# Changes to a nanobody designed against a Clp protease subunit

The target is the ATP-dependent Clp protease proteolytic subunit from the Parcubacteria group.

Target sequence: MTQDQAIALSQNRLSISGEVTTETHAYVSSAIWNLLIRGSPPITIYITSKGGNVTAGLDIFDLLRFYVGHKIGIVNGIANSISGVILQACDWRTATPHSRILVHHITSTAFRLDVARDPMMLADYINSMEADQKKLDEILVNRTGRSHEEIRKMCELDCQLPVGDALSLGLLDQVIVKEEDIRDPSRV

Starting nanobody, numbered sequentially along the chain: QVKLQESGGGLVQPGGSLRLSCASSVPLLSMAAVGWYRQAPGKQRELVAGIIGLDKTEYADSVKGRFTISRDDAKNTVFLQMNSLTTEDTAVYYCNALQRYDGKKYDYWGQGTQVTVSS

The predicted pose of the binder on its target:
């Protein structure tokens, strides 16, 4: 955990910036442990990320859902791929006006040579990717109330959504200019 | 509790203009869509104009070119500018906001404001 992350954490703030990795997951795990010791206070989670590792992102999603404290998510810039799904773990999902949200199909960029040469290993790998995609689709369906067909079409378009579109689709709860503009009804 | 309050209705002559306002008790920036519906006696409520996803406008064919919907997010107010009014525009006009939250849809309605177009 960096010094900046530790300072932010002392103020109940987390930041998911850049690529989502196993290091990102380790940071969130350490932060959640610290927050649990401090009585599970309400937290703010800043997201600026082009996505990354799906397994790490799903683990982060589960940790955030496990955490009983109230979670406000704030997207600034971009929340692509798995980071757009991590936003769905938040209780109140917000974004700044020029932010973009992208959700798309899981992609594979590389295989180990032993996986590529073994038909059974390749089939298992593909099945694992399809299972992960189903998990991501379920999260989006549950948080938006959209059908599986609508979610699949959105993912196939592979386009960054301006915040107005994300709001109308149910991927966001509020667009904000300033943090003090947040009007989370569960906080009243 | 979300409250929507319309104003600006009244009696107007054919060819006249009115501007309807709708004040929201919560940020419009938290609504998936906002808009205006109307209901004439004995008829079904119909969409007049809407703003979807903050900036995509829709208009009923019968009002295109005559009516303009707009919003002021700092004042949490939606407007309907109605020009070149005819007797067919006589109705109760309702403000509507659609909120999408946690997989559910919530429609909020104002009490309505009467618009009467007659000589």
């Amino acid at each position: 955990m960096t010094q900046d992350q530790a300072i932010a954490l002392s103020q109940n703030r987390l930041s998911i910036s850049g690529e989502v990795t196993t290091e990102t997951h380790a940071y969130v795990s350490s932060a959640i442990w610290n927050l649990l010791i401090r009585g599970s206070p309400p937290i703010t989670i800043y997201i600026t990320s082009k996505g990354g590792n799906v397994t790490a992102g799903l683990d982060i999603f589960d940790l955030l859902r496990f955490y009983v404290g109230h979670k406000i998510g704030i997207v600034n810039g971009i929340a692509n791929s798995i980071s757009g799904v991590i936003l769905q773990a938040c209780d109140w999902r917000t974004a700044t006006p020029h932010s973009r949200i992208l959700v798309h199909h899981i992609t594979s960029t590389a295989f180990r040579l032993d996986v590529a040469r073994d038909p059974m290993m390749l089939a298992d790998y593909i099945n694992s990717m399809e299972a992960d995609q189903k998990k991501l689709d379920e999260i989006l369906v549950n948080r938006t109330g959209r059908s599986h067909e609508e979610i699949r079409k959105m993912c196939e378009l592979d386009c960054q959504l301006p915040v107005g579109d994300a709001l109308s689709l149910g991927l966001l709860d509020q667009v904000i200019v300033k943090e003090e503009d947040i009007r989370d009804p569960s906080r009243v | 509790q979300v409250k929507l309050q319309e104003s600006g209705g009244g009696l107007v002559q054919p060819g006249g203009s009115l501007r309807l306002s709708c004040a929201s008790s919560v940020p419009l920036l938290s609504m998936a869509a906002v808009g205006w519906y109307r209901q004439a006696p004995g008829k079904q409520r119909e969409l007049v104009a809407g703003i979807i996803g903050l900036d995509k406008t829709e208009y009923a064919d019968s009002v295109k070119g005559r009516f303009t919907i707009s919003r002021d997010d700092a004042k949490n107010t939606v407007f309907l500018q109605m020009n070149s009014l005819t007797t067919e525009d006589t109705a109760v006009y309702y403000c509507n906001a659609l909120q999408r939250y946690d997989g559910k849809k919530y429609d909020y309605w104002g009490q309505g404001t009467q618009v009467t177009v007659s000589s």

Every structure and every effect on binding described here comes from computation, and none has been measured.

(1) With G53D, L54R and R100L, the mutant ranks far worse than the starting nanobody, which remains the parent sequence. In the parent's CDR2, G53 grazes the target's helical G164, D165 and S168, while L54 rests against G164 and L167. R100 in CDR3 hydrogen-bonds to the target's S168 backbone. The mutant cannot be placed reliably, perhaps because it brings an acid near D165 and charges a nonpolar contact.

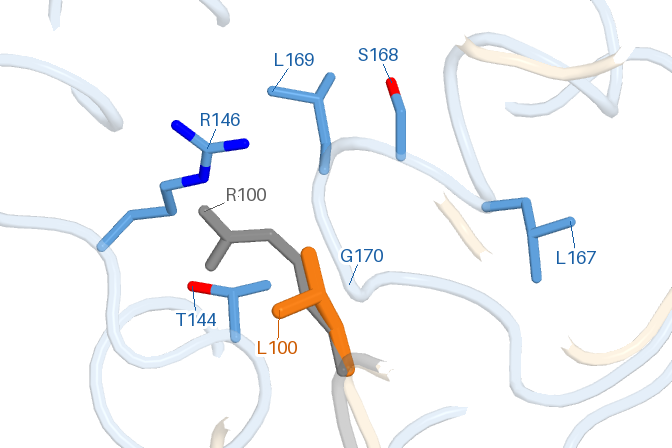
R100L overlaid on the parent's pose near target R146, S168 and G170, with the old side chain gray, the new one orange and target residues blue. Each close-up shows one of several predicted models, with close polar atoms joined by dashes; only those that persist from model to model count as bonds in the text.

(2) Combining A32L with G53A makes the modelled interaction much weaker. The parent's A32, in CDR1, lies against target S168, which G53 also skims. Both changes add bulk beside the same helix, so crowding is plausible, but the mutant's pose is uncertain and their effects cannot be separated.

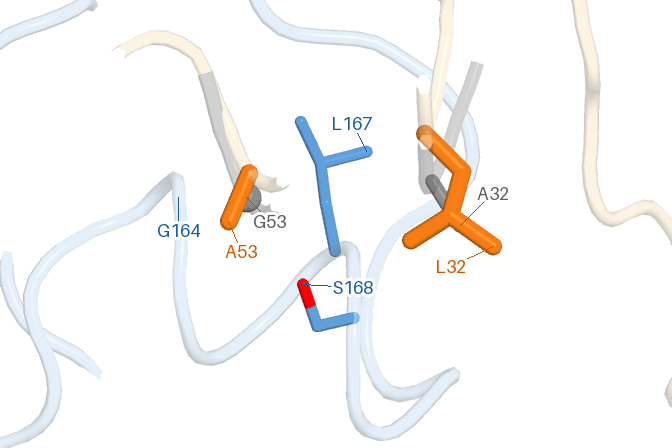
G53A and A32L beside target G164, L167 and S168.

(3) I52V and L98E together are predicted to be beneficial, and this mutant becomes the parent sequence. Valine at CDR2 position 52 brushes target S168 just as isoleucine does, and neither residue at CDR3 position 98 keeps a steady contact with the target. The contacts do not explain the gain.

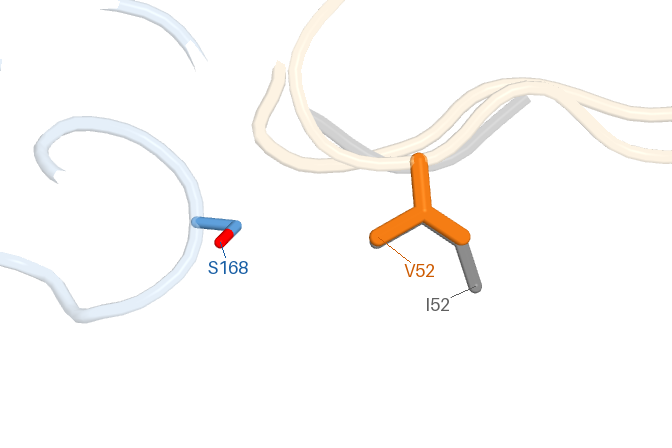
I52V next to target S168.

(4) Predicted affinity falls sharply with L29D, S30E and D102S. In the parent, L29 of CDR1 meets the target's strand residue V175 through both a backbone hydrogen bond and nonpolar contact. S30 sits against target Q174, and D102 in CDR3 forms a salt bridge with target R143. No dependable pose emerges. Losing the leucine and the salt bridge while adding acids near target D173 could all contribute.

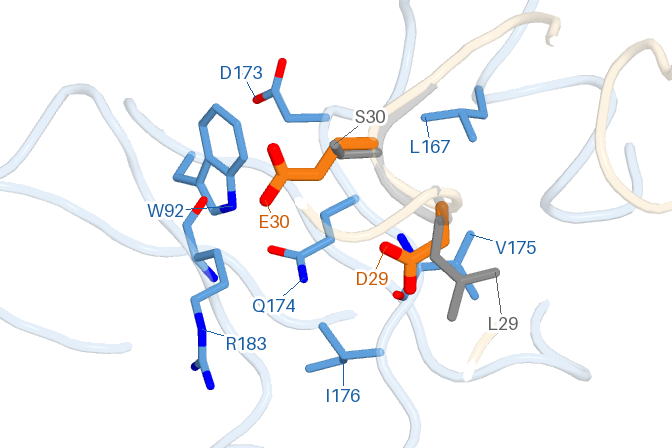
L29D and S30E overlaid on the parent's pose near target D173, Q174 and V175.

(5) The P27L, Y101P mutant ranks far lower, and the parent is kept. Its CDR1 residue P27 leans on target R183, and its CDR3 residue Y101 covers target W92 and D173. Proline restricts the backbone, so removing one and introducing another may reshape both loops, although the mutant's placement is too uncertain to show this.

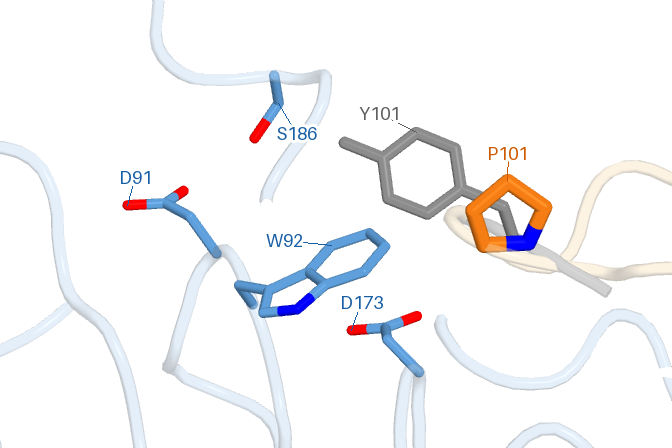
Y101P overlaid on the parent's pose near target W92 and D173.

(6) A32P with Y101R is predicted to be about neutral and is not carried forward. P32 keeps the contact with target S168 and also reaches L167. R101 still lies against target W92 but touches P185 in place of D173, while the nanobody's R100 switches its hydrogen bond from the target's S168 backbone to that of T144. These exchanges may balance, and the aromatic ring at 101 appears dispensable.

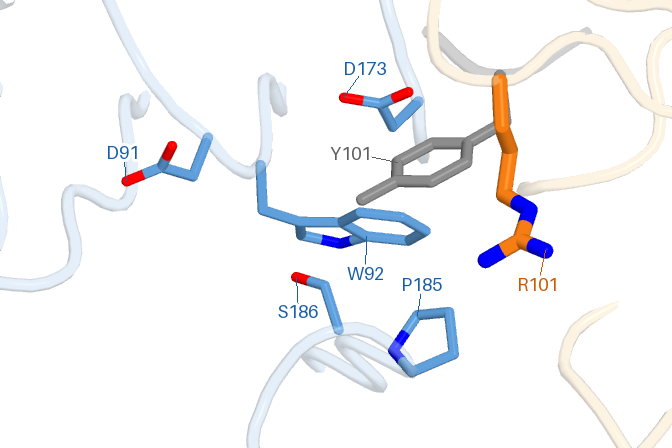
Y101R among target W92, D173 and P185.

(7) With D102L and G103A, the modelled interaction gets weaker, so the parent stands. L102 has no steady partner to replace the salt bridge to target R143. A103 lacks glycine's backbone hydrogen bond to R143 and only skims the target from N142 to G145. Y101 gains contact with target P185, but this seems poor compensation for losing the polar grip on R143.

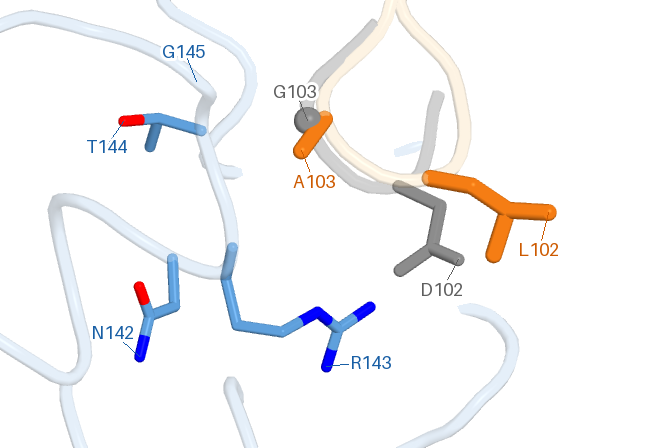
G103A and D102L beside target N142, R143, T144 and G145.

(8) P27I, S30R and G53Q are jointly predicted to be strongly deleterious. The parent uses compact residues at these positions, facing target R183, Q174 and the helix around G164, respectively. The mutant has no well-defined binding mode. Its longer side chains may lack room, though no single change can be blamed.

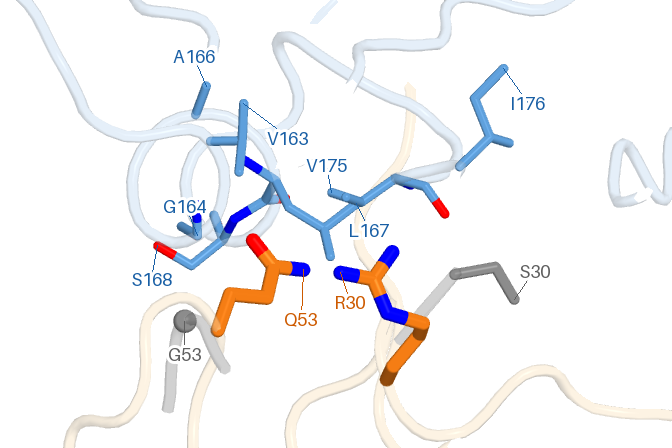
S30R and G53Q overlaid on the parent's pose near target G164, L167, S168 and V175.

(9) A mutant carrying S30N, G53E and L54W ranks far below the parent. There, S30 meets target Q174, G53 lies near D165, and L54 fits against G164, L167 and V175. Glutamate could be repelled by D165, and tryptophan could overfill the leucine's site. Both ideas are tentative because the complex is not modelled with confidence.

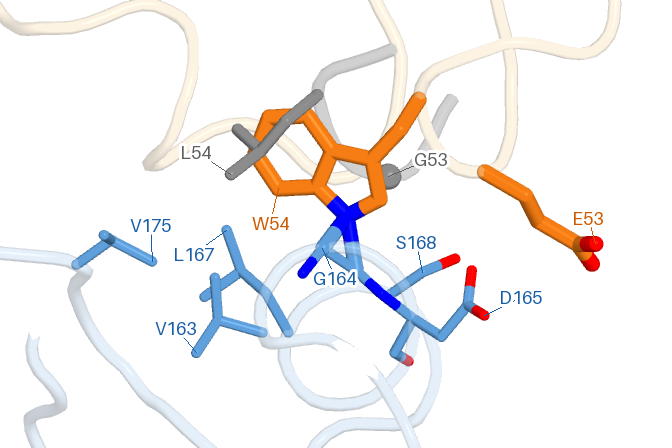
L54W and G53E near target G164, D165, L167 and V175.

(10) Predicted affinity drops steeply for P27V with L54K, and the parent is retained. Valine replaces the ring that rests on target R183, and lysine brings a charge to the nonpolar patch of target G164, L167 and V175. The mutant finds no convincing pose. As with L54R, the patch may offer little to offset stripping water from a charged group.

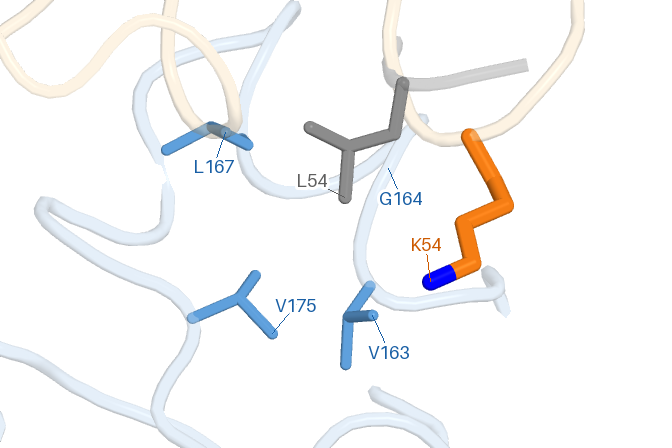
L54K overlaid on the parent's pose near target V163, G164, L167 and V175.

(11) M31W plus K56Y ranks much worse. The parent's M31, in CDR1, only brushes target L167, whereas K56 in CDR2 forms a salt bridge with target D165. Tyrosine cannot supply that charge, and tryptophan may disturb CDR1, but the mutant's orientation is unresolved and either change could be responsible.

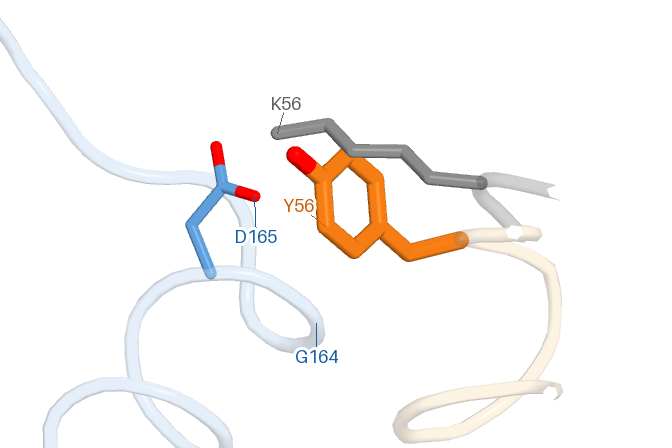
K56Y beside target G164 and D165.

(12) The modelled interaction gets far weaker with P27Y and A32M. Both enlarge CDR1 residues that already touch the target, at R183 and S168 respectively, and no reliable complex results. Alanine and proline are accommodated at 32 while the leucine and methionine mutants fare badly, which hints at a size limit, though each has a companion change.

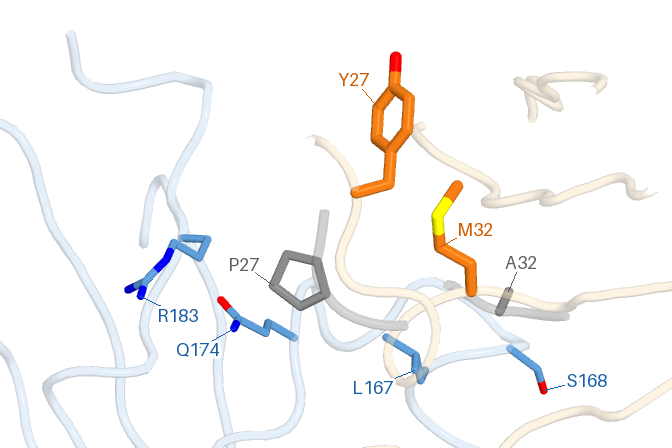
P27Y and A32M overlaid on the parent's pose near target L167, S168, Q174 and R183.

(13) Introducing L29Y, G53Y and Y101K lowers the ranking greatly, leaving the parent in place. The tyrosines replace the leucine against target V175 and the glycine beside the G164 helix, while lysine replaces the ring over target W92 and D173. The pose is uncertain. Since a mutant with arginine at 101 holds its rank, the added rings are likelier causes than the positive charge.

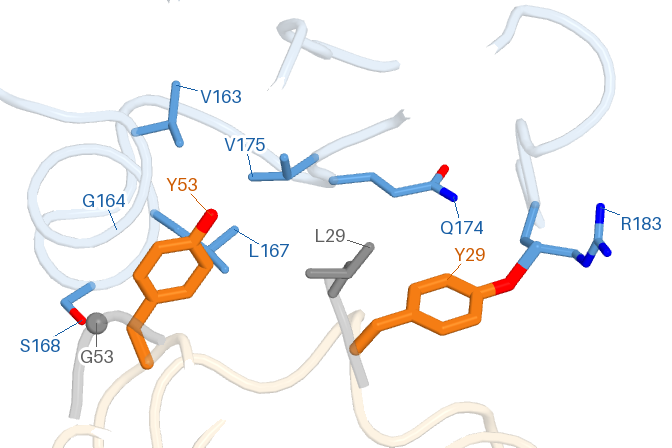
L29Y and G53Y overlaid on the parent's pose near target G164, S168 and V175.

(14) Predicted affinity rises with G53A, Y101T and D102Q, and all are carried into a new parent sequence. A53 nestles against target G164 and D165, and its backbone hydrogen-bonds to S168. T101 gives up tyrosine's contact with target W92 but hydrogen-bonds to D173. Q102 trades the salt bridge for hydrogen bonds to target R143, D173 and the D91 backbone. An amide both donates and accepts, which may suit this mixture of charges better than an acid. The credit cannot be divided, but the acceptance of A53 here points suspicion at A32L in mutant 2.

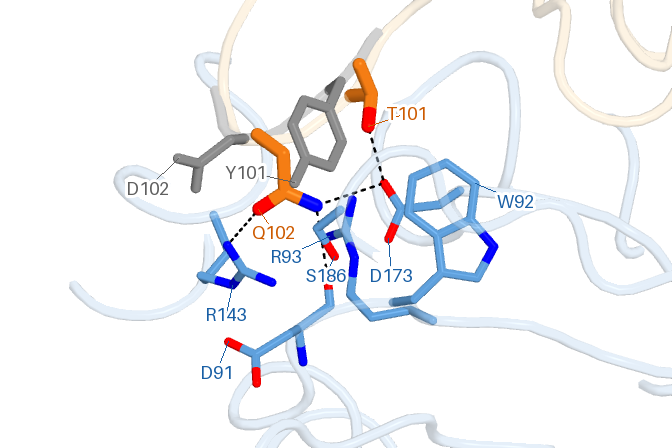
D102Q and Y101T among target D91, W92, R143 and D173.

(15) S30Y with M31I ranks far lower than this new parent. Y30 keeps the contact with target Q174, reaches R183 and hydrogen-bonds to its backbone, while I31 grazes target L167 much as methionine does. However, P27 loses its contact with R183, and Q102 its hydrogen bond to target R143. The new contacts seem to come at the expense of more useful ones.

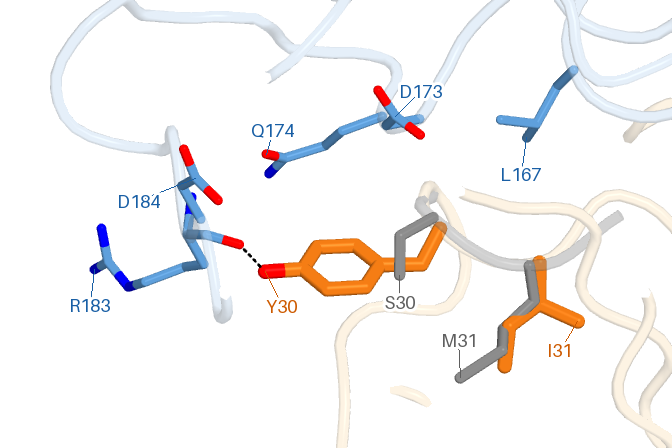
S30Y and M31I near target L167, Q174 and R183.

(16) L29W, V52S and K56N are predicted to be highly deleterious in combination, and are dropped. They put a large ring where leucine meets target V175, make the residue skimming S168 polar, and remove the charge that pairs with D165. With no trustworthy pose, crowding at the strand and loss of the salt bridge remain conjectures.

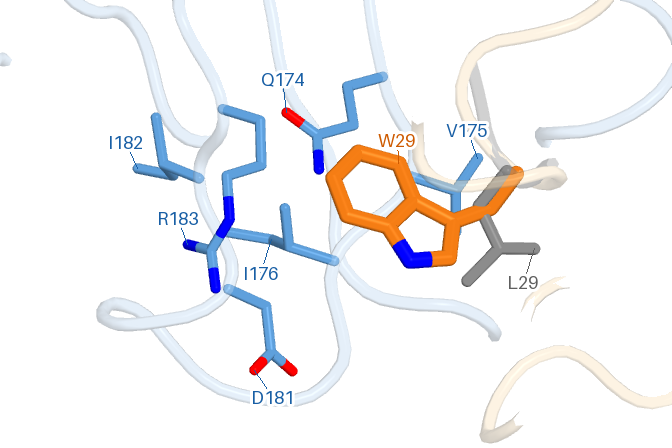
L29W overlaid on the parent's pose near target Q174, V175 and I176.

(17) For L54F with G103H, the modelled interaction weakens greatly and the parent is kept. L54 normally lies against target G164 and L167, and G103 bonds backbone to backbone with target R143. The mutant cannot be positioned with confidence. Phenylalanine may be the wrong shape despite being nonpolar, and histidine, like alanine, may hinder the close approach that glycine allows.

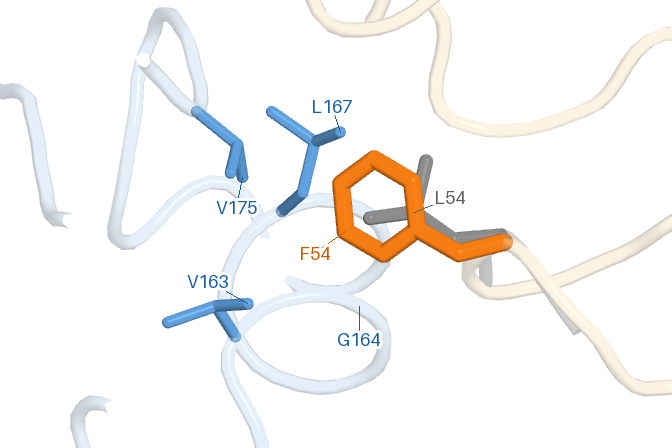
L54F overlaid on the parent's pose near target V163, G164, L167 and V175.

The best design is mutant 14, which carries I52V, G53A, L98E, Y101T and D102Q. It ranks far higher than the starting nanobody, and its interface is predicted with confidence.

Final sequence: QVKLQESGGGLVQPGGSLRLSCASSVPLLSMAAVGWYRQAPGKQRELVAGIVALDKTEYADSVKGRFTISRDDAKNTVFLQMNSLTTEDTAVYYCNAEQRTQGKKYDYWGQGTQVTVSS

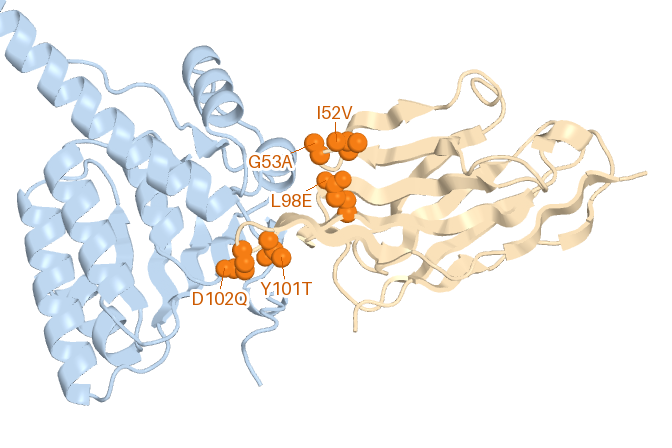
The whole final complex, with the target pale blue, the nanobody pale orange and the side chains that differ from the start as orange spheres.

The predictions favor a close fit to the target's helix from G164 to S168. That means small nanobody residues at 32 and 53, both alanines whose backbones hydrogen-bond to S168, with leucine at 54 against L167 and lysine at 56 paired with D165. Along the target's strand, they favor L29 bonded to V175 and a compact S30 against Q174, with P27 resting on R183.

In CDR3, the preferred arrangement is polar but uncharged at 101 and 102: threonine bonds to target D173, and glutamine links D91, R143 and D173. G103 keeps its backbone bond to R143, and R100 bonds to the S168 backbone despite the nearby like charge of target R146. V52 and E98 are retained without a clear structural explanation.

Because every mutant combines changes, the cautions are inferences. The predictions disfavor long or bulky side chains at 30, 32 and 53, charged or aromatic replacements for L29 and L54, a nonpolar residue at 102, and the loss of P27, K56 or G103.